# Side-chain changes in a minibinder against a Rhodobacterales acetolactate synthase

A site that mixes exposed strand backbone, aromatic rings and charged groups poses an awkward chemical problem: a binder must cover the nonpolar surface while replacing the hydrogen bonds that polar groups made with water. Here the site belonged to acetolactate synthase from Rhodobacterales (possibly a single domain), and the binder was a 71-residue miniprotein. All structures and all shifts in binding came from computation, not experiment.

Target sequence: MRGWGCAFAVLSLVSTHVVAEASLPVPSGQPIYLDNVLLDENPGELWLRFRFVAPNIGQTVGRVGYDVSAVDMDHLCKTLAVPYVAQRELMPARVVISLSDTAVAFGESAPGVTQFFEAYRLENADCIWEEF

Starting binder: MISPEELLEAVEEVLRAHGSDARPWVEQSRGGVMVYLRLSSGSIEQIFVSIDADDDESYREVLRELERALR

The predicted pose of the binder on its target:
Amino acid sequence: MRGWGCAFAVLSLVSTHVVAEASLPVPSGQPIYLDNVLLDENPGELWLRFRFVAPNIGQTVGRVGYDVSAVDMDHLCKTLAVPYVAQRELMPARVVISLSDTAVAFGESAPGVTQFFEAYRLENADCIWEEF
Amino acid sequence: MISPEELLEAVEEVLRAHGSDARPWVEQSRGGVMVYLRLSSGSIEQIFVSIDADDDESYREVLRELERALR
């Protein structure tokens, strides 16, 4: 008869805390994280740039391609950019949604980084896609 | 239409031919490819290449805009 009791299971459940930033919900279900919001005084008008990291975007097999990501960007404009502008009483001439597969500061060259964007005009709390 | 990678390579070649150390990058959009260029002044130039442009028109437009921006 072995009489040595081990009650070591009390505190192990909380020791593996890794704080992961929650991804934003988008139609594709890919992970997307807000990186930065920039007020950009492009020539004579205000552009508002929402910059996101989407680590799974790319043009190769197994990556989330442009066509799927474009739907996600439309969604981000409607669900994040529109409320952001309204809450801050901003009047941007243009909203730009940008995705990159890793964080890159605006204005920096980014060799090998996949980057997608779309531009919108906000009208009546809606995102009107604008061809450049 | 020229791919984003091919466009970036073409821009880098033009910059090299002009002796410029400007730093280009590209973003893909639904309507084409945006070329960004950080100038020595610190300003950022934007050159958009439409999905509807053929390779010759794309190259000439980019060259024209780069020469303007580098002056």

In each round the binder was changed and compared with the parent sequence, the best design up to that point.

## The third strand

In round 1, changing glutamine 46 to aspartate was expected to reduce affinity. Binder Gln46 had rested against target Trp47 and hydrogen-bonded to target Arg49, whereas Asp46 made no lasting contact. An acid might seem a natural partner for arginine, but the shorter side chain probably lacked the reach.

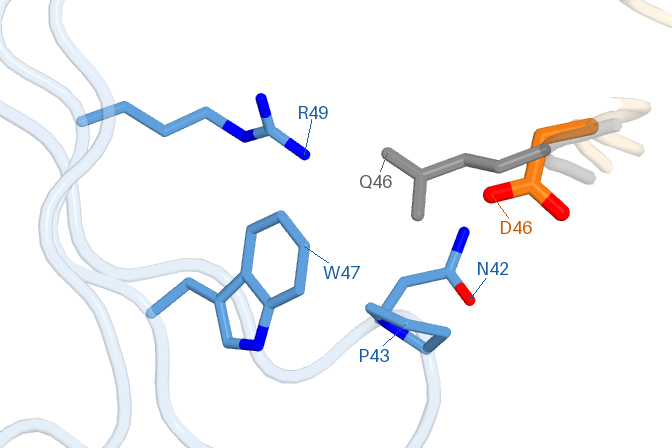
Glutamine 46 to aspartate near target Trp47 and Arg49, with the old side chain gray, the new one orange and target residues blue. In every panel, a dashed line is a polar contact in that particular model; the text follows the consensus of the predictions, so the two can differ.

Round 2 changed glutamine 46 to histidine, which scored level with the parent sequence. His46 kept the hydrogen bond to target Arg49 but not the contact with Trp47, and binder Arg23 settled against target Ser109. A polar group able to reach Arg49 seemed adequate here. Gln46 was retained.

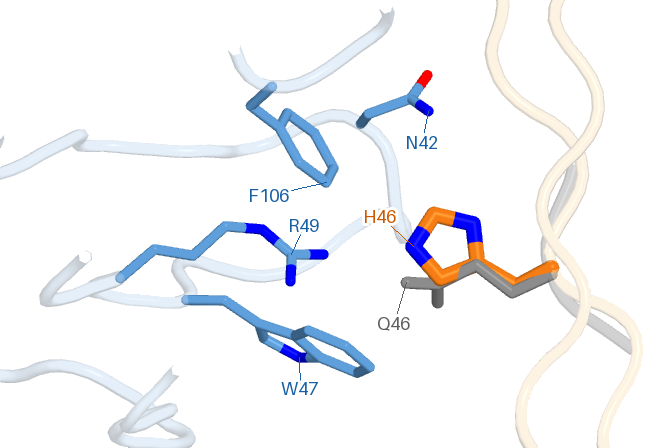
Glutamine 46 to histidine beside target Trp47, Arg49 and Phe106.

## The first two strands and their connecting loop

Round 3 combined proline 24 to isoleucine, glutamine 28 to lysine and methionine 34 to serine, giving a far poorer predicted binder. No reliable complex emerged. In the parent sequence, the Pro24 backbone had hydrogen-bonded to target Ser109, and Met34 had covered target Phe117 and Phe132. Binder Gln28 had hydrogen-bonded to target Gln59, lain against Tyr66 and Phe116, and paired its backbone with Gln115 and Phe117. Lost nonpolar cover or the added charge could have been responsible.

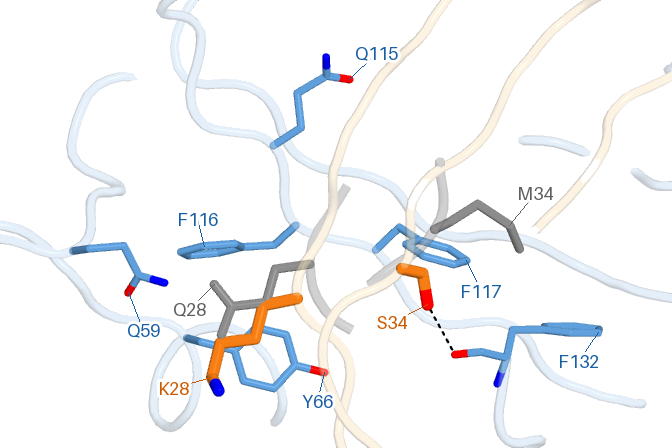
Glutamine 28 to lysine and methionine 34 to serine, with target Tyr66, Phe116, Phe117 and Phe132.

In round 4, glutamine 28 to arginine, arginine 30 to methionine and isoleucine 44 to serine together scored far below the parent sequence. The binder could not be placed with confidence. Its loop residue Arg30 had formed salt bridges with target Asp74 and Glu118 and lain against Tyr66 and Trp129, while binder Ile44 had covered target Phe106 and Gly107. Methionine cannot form salt bridges and serine offers little nonpolar surface, but no single change could be blamed.

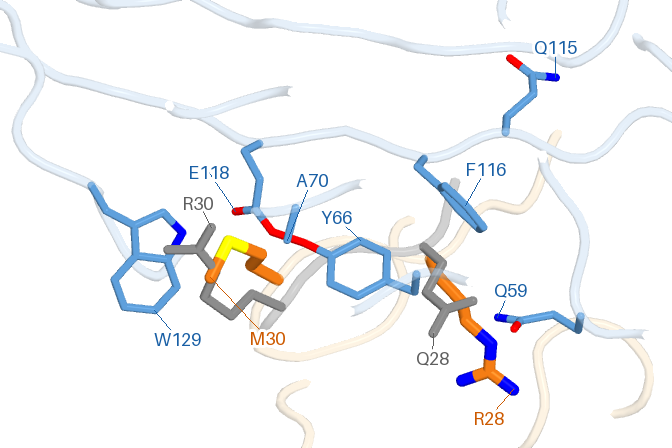
Arginine 30 to methionine and glutamine 28 to arginine, laid onto the earlier pose near target Tyr66, Glu118 and Trp129.

With glycine 31 to alanine and tyrosine 36 to arginine, the round 5 variant was less likely to bind, by the model. Binder Ala31 reached target Trp129 and Glu131, where glycine had only grazed Trp129. On the second strand, however, Tyr36 had lain against target Phe106, and Arg36 instead brought a positive charge close to target Arg49. The bond from binder Gln46 to Arg49 also disappeared. Repulsion was a plausible cause, though not isolated.

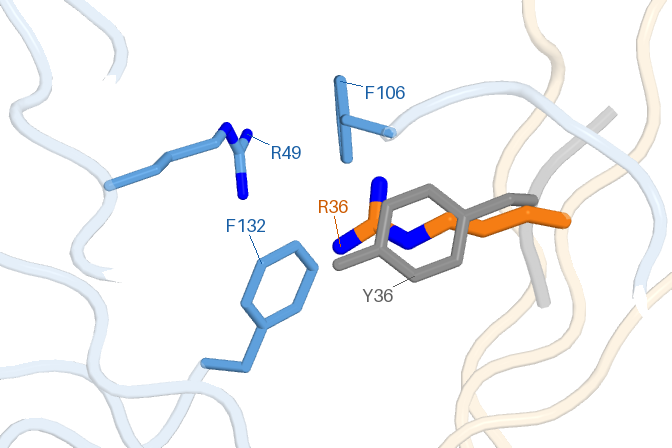
Tyrosine 36 to arginine near target Arg49, Phe106 and Phe132.

Round 6 changed glutamine 28 to tryptophan, serine 29 to valine and arginine 30 to tyrosine, and was expected to reduce affinity. The binder adopted a different pose: Trp28 had no stable partner, position 29 moved from target Phe117 to Phe106, and Tyr30 only brushed target Asn42. The new rings apparently could not replace the original backbone pairing and salt bridges.

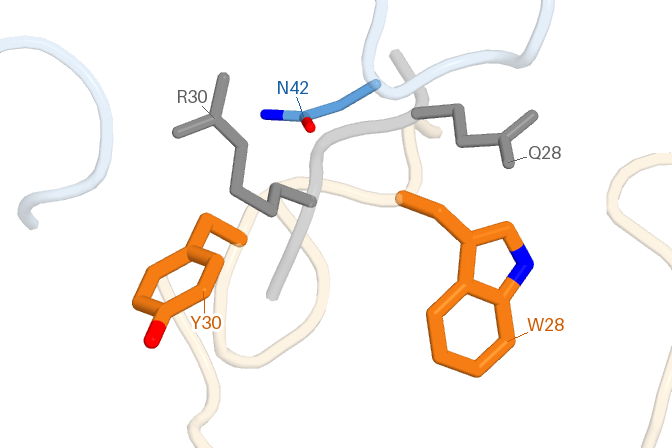
Arginine 30 to tyrosine and glutamine 28 to tryptophan near target Asn42, with the old binder laid onto the new pose.

In round 7, methionine 34 to valine alone made a much poorer predicted binder. No dependable pose remained. Valine is nonpolar and suits strands, so the likely deficit was length: like the serine tried earlier, it may not have spanned target Phe117 and Phe132 as flexible methionine had.

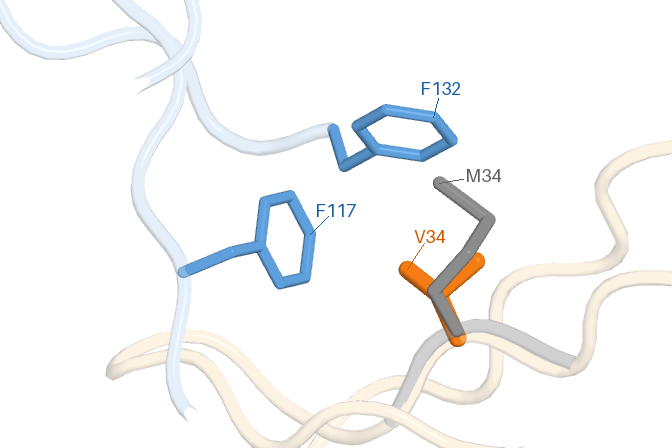
Methionine 34 to valine beside target Phe117 and Phe132.

## Across the face of the sheet

Serine 29 to aspartate, arginine 38 to lysine and phenylalanine 48 to leucine, combined in round 8, scored far below the parent sequence. The complex became uncertain. Binder Ser29 and Phe48 had both touched target Phe117, Phe48 had also met Phe132, and binder Arg38 had hydrogen-bonded to the backbone of target Gly107. Placing an acid against a ring, removing an aromatic partner or altering the hydrogen-bond donor might each have contributed.

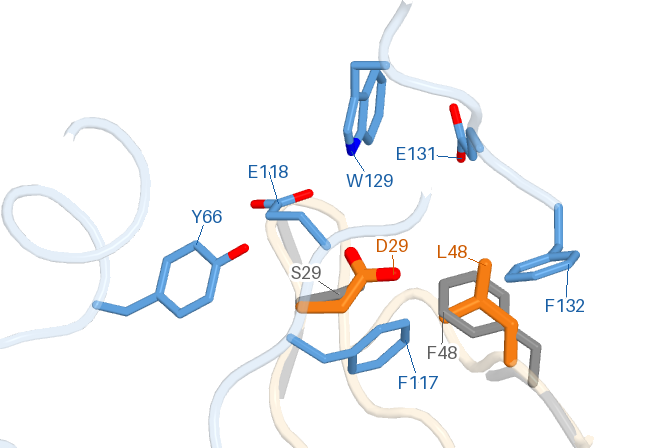
Serine 29 to aspartate and phenylalanine 48 to leucine, with target Phe117, Glu118 and Phe132.

Round 9 changed valine 26 to alanine and left predicted affinity essentially unchanged. Either side chain on the first strand only grazed target Gln115, suggesting a minor role at the interface. Val26 was kept.

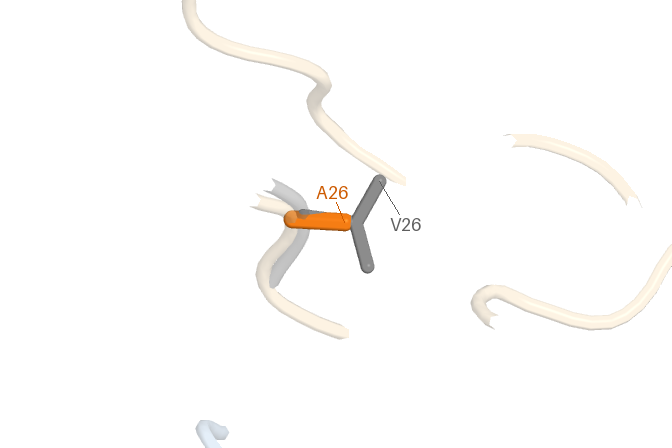
Valine 26 to alanine, with no target residue close enough to be drawn.

The round 10 variant, with proline 24 to aspartate, glutamate 27 to arginine and tyrosine 36 to tryptophan, was far less likely to bind, by the model. It found no convincing pose. Binder Glu27 had lain against target Gln115 and Phe117, and its charge was now reversed, alongside a new acid near target Ser109 and a larger ring at the Phe106 contact. These effects could not be separated.

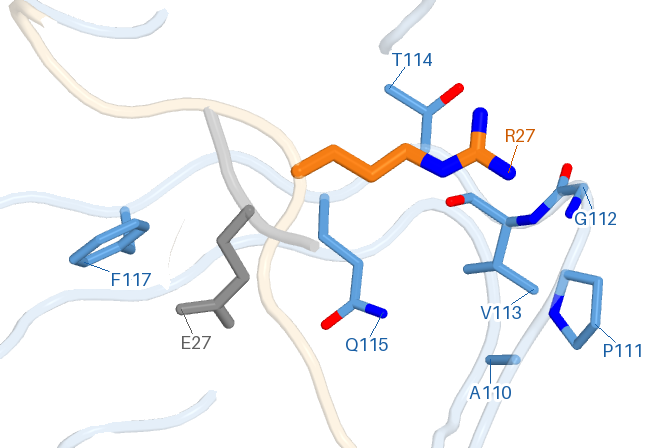
Glutamate 27 to arginine near target Gln115 and Phe117.

Round 11 changed isoleucine 44 to glutamate, glutamine 46 to tyrosine and phenylalanine 48 to tyrosine, and was expected to reduce affinity greatly. No trustworthy complex was obtained. The third strand now offered a charge and a hydroxyl where nonpolar groups had met the target's phenylalanines, and a bulky ring where glutamine had met Arg49. Any of these might have been a poor fit.

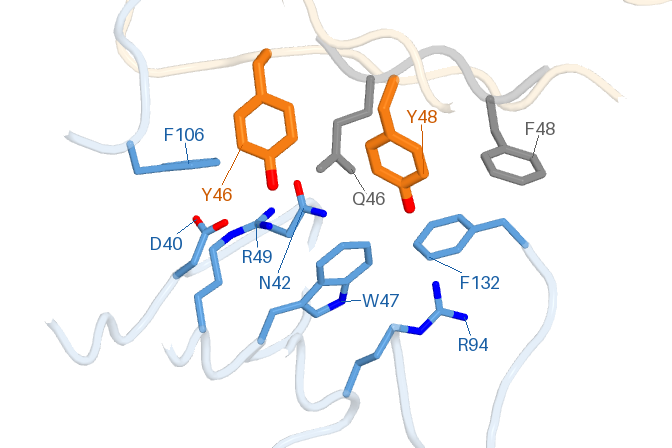
Glutamine 46 to tyrosine and phenylalanine 48 to tyrosine, laid onto the earlier pose near target Trp47, Arg49 and Phe132.

In round 12, glutamate 27 to isoleucine alone scored far below the parent sequence. The pose was no longer credible. Glutamate's contacts with target Gln115 and Phe117 did not readily explain so large an effect; its acidic group or unbranched stem may have mattered.

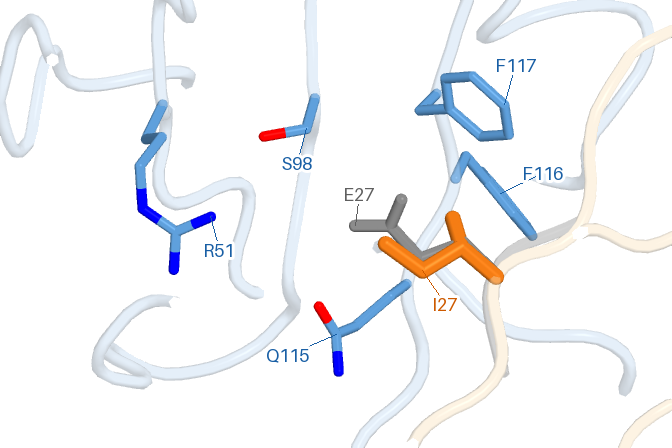
Glutamate 27 to isoleucine near target Arg51, Ser98, Gln115 and Phe117.

## The amino terminus, helix and first strand

Round 13 changed isoleucine 2 to proline, giving a better predicted binder. Neither residue, in the binder's terminal loop, made lasting contact with the target, so the contacts offered no explanation. This variant became the parent sequence.

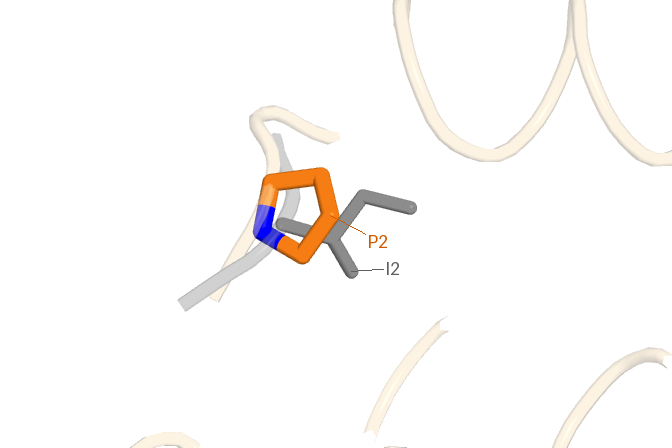
Isoleucine 2 to proline, with no target residue near enough to be drawn.

In round 14, glutamate 12 to phenylalanine, arginine 23 to lysine and serine 29 to glycine were together expected to enhance affinity. In the binder's helix, Glu12 had lacked a partner, whereas Phe12 lay against target Pro111, a favorable kind of ring pairing. Binder Lys23 grazed target Gly107 and Ser109, and Gly29 only brushed target Tyr66 and Phe117.

Elsewhere, binder Trp25 shifted from target Glu108 and Ser109 toward Phe106. Binder Glu27 and Tyr36 gained hydrogen bonds to target Ser98 and Arg49, respectively, while binder Arg30 lost its backbone bond to target Glu118. The credit could not be divided, and all three changes were carried forward.

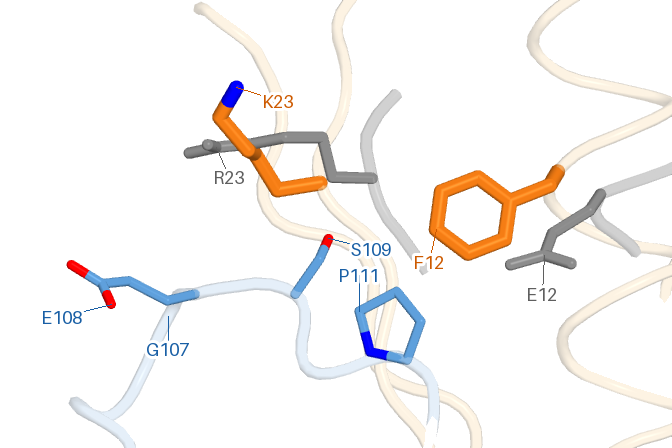
Arginine 23 to lysine and glutamate 12 to phenylalanine beside target Gly107, Glu108, Ser109 and Pro111.

Proline 24 to alanine with glycine 31 to alanine scored above the parent sequence in round 15. Binder Ala24 preserved the backbone bond to target Ser109, and Ala31 again reached target Trp129 and Glu131. Binder Phe12 and Lys23 gained contacts with target Ser109 and Glu108, respectively, although the Glu27 bond to target Ser98 was lost. Both changes were adopted. Neither was tested alone, but the result suggested that Arg36, rather than Ala31, had been the burden in round 5.

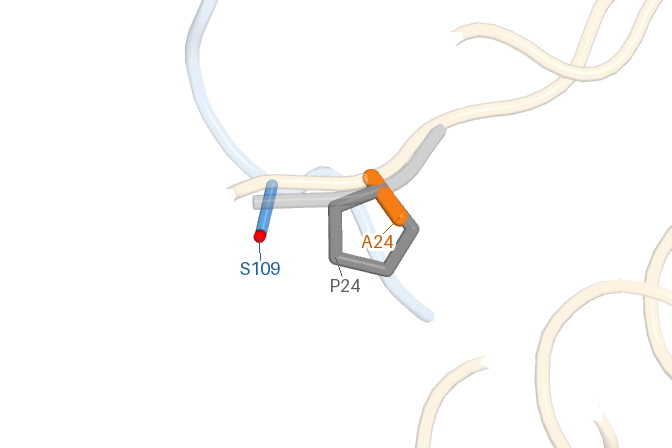
Proline 24 to alanine beside target Ser109.

## The first strand and the loop after it

Round 16 paired glutamate 27 to tyrosine with arginine 30 to tryptophan and yielded a far poorer predicted binder. No pose could be assigned reliably. Although both rings were introduced near target aromatics, tryptophan could not maintain the salt bridges to target Asp74 and Glu118, and position 27 again lost its acid. Either change might have sufficed.

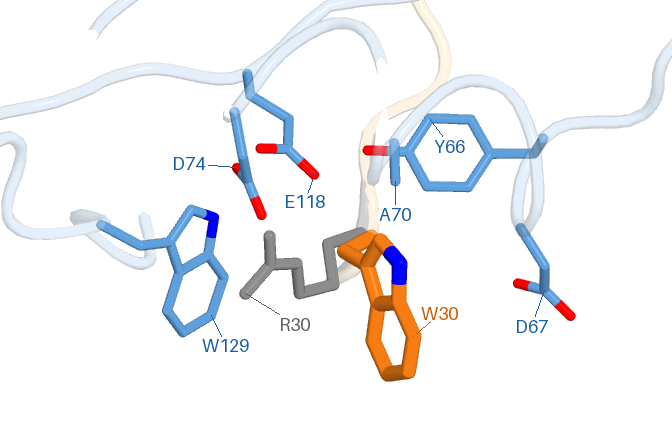
Arginine 30 to tryptophan, laid onto the earlier pose near target Tyr66, Asp74, Glu118 and Trp129.

After tryptophan 25 to glutamine in round 17, the binder was about as likely to bind, by the model. Trp25 had covered target Phe106 and Gly107, whereas Gln25 hydrogen-bonded to target Arg51 and the backbone of Ala105 and Glu108. Among other shifts, binder Glu27 gained a salt bridge to target Arg51, and binder Gln46 left target Trp47. Polar bonds apparently offset the lost packing. Trp25 stayed.

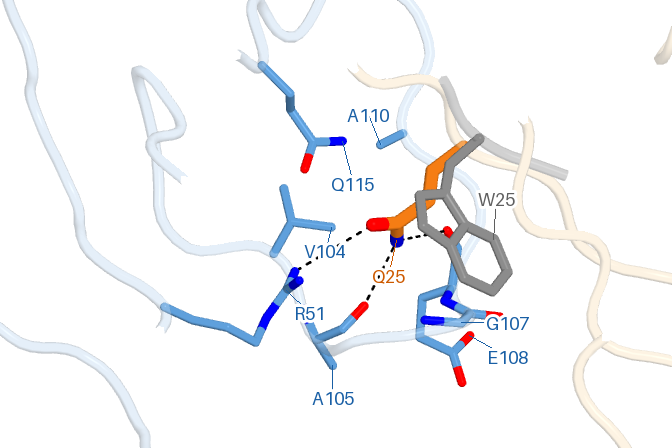
Tryptophan 25 to glutamine near target Arg51, Ala105, Gly107 and Glu108.

In round 18, arginine 30 to isoleucine was expected to reduce affinity sharply. This change alone left no well-defined complex. Like the methionine, tyrosine and tryptophan tried here, isoleucine lacked a positive charge, supporting the inference that target Asp74 and Glu118 needed one.

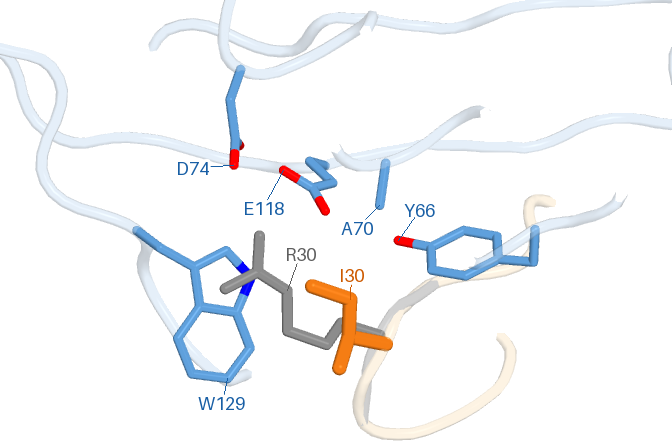
Arginine 30 to isoleucine, laid onto the earlier pose near target Tyr66, Asp74, Glu118 and Trp129.

## The whole interface

The best design came from round 15 and carried Pro2, Phe12, Lys23, Ala24, Gly29 and Ala31. It was a far better predicted binder than the starting design, with a confidently modelled interface.

Final binder: MPSPEELLEAVFEVLRAHGSDAKAWVEQGRAGVMVYLRLSSGSIEQIFVSIDADDDESYREVLRELERALR

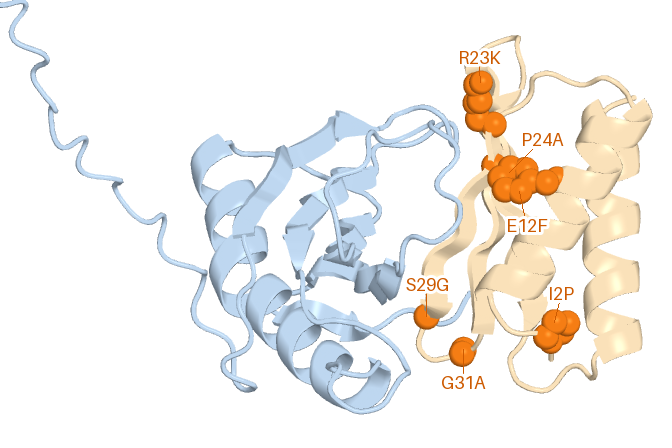
The final complex, with the target pale blue, the binder pale orange and side chains that differ from the start as orange spheres.

The predictions favored a first strand paired through the backbone of binder Gln28 with target Gln115 and Phe117. Single changes singled out binder Arg30, a long cation between target Asp74 and Glu118; Met34, a long nonpolar chain across target Phe117 and Phe132; and Glu27, whose role was less clear. Binder position 46 suited a polar group able to reach target Arg49, while positions 25 and 26 allowed some latitude.

Combined changes gave weaker support for nonpolar groups at binder positions 44 and 48, Phe12 against target Pro111, and small residues at 24, 29 and 31. The predictions argued against removing the charge at binder position 30, placing short branched side chains at 27 or 34, shortening 46 to aspartate and, more tentatively, setting a cation beside target Arg49.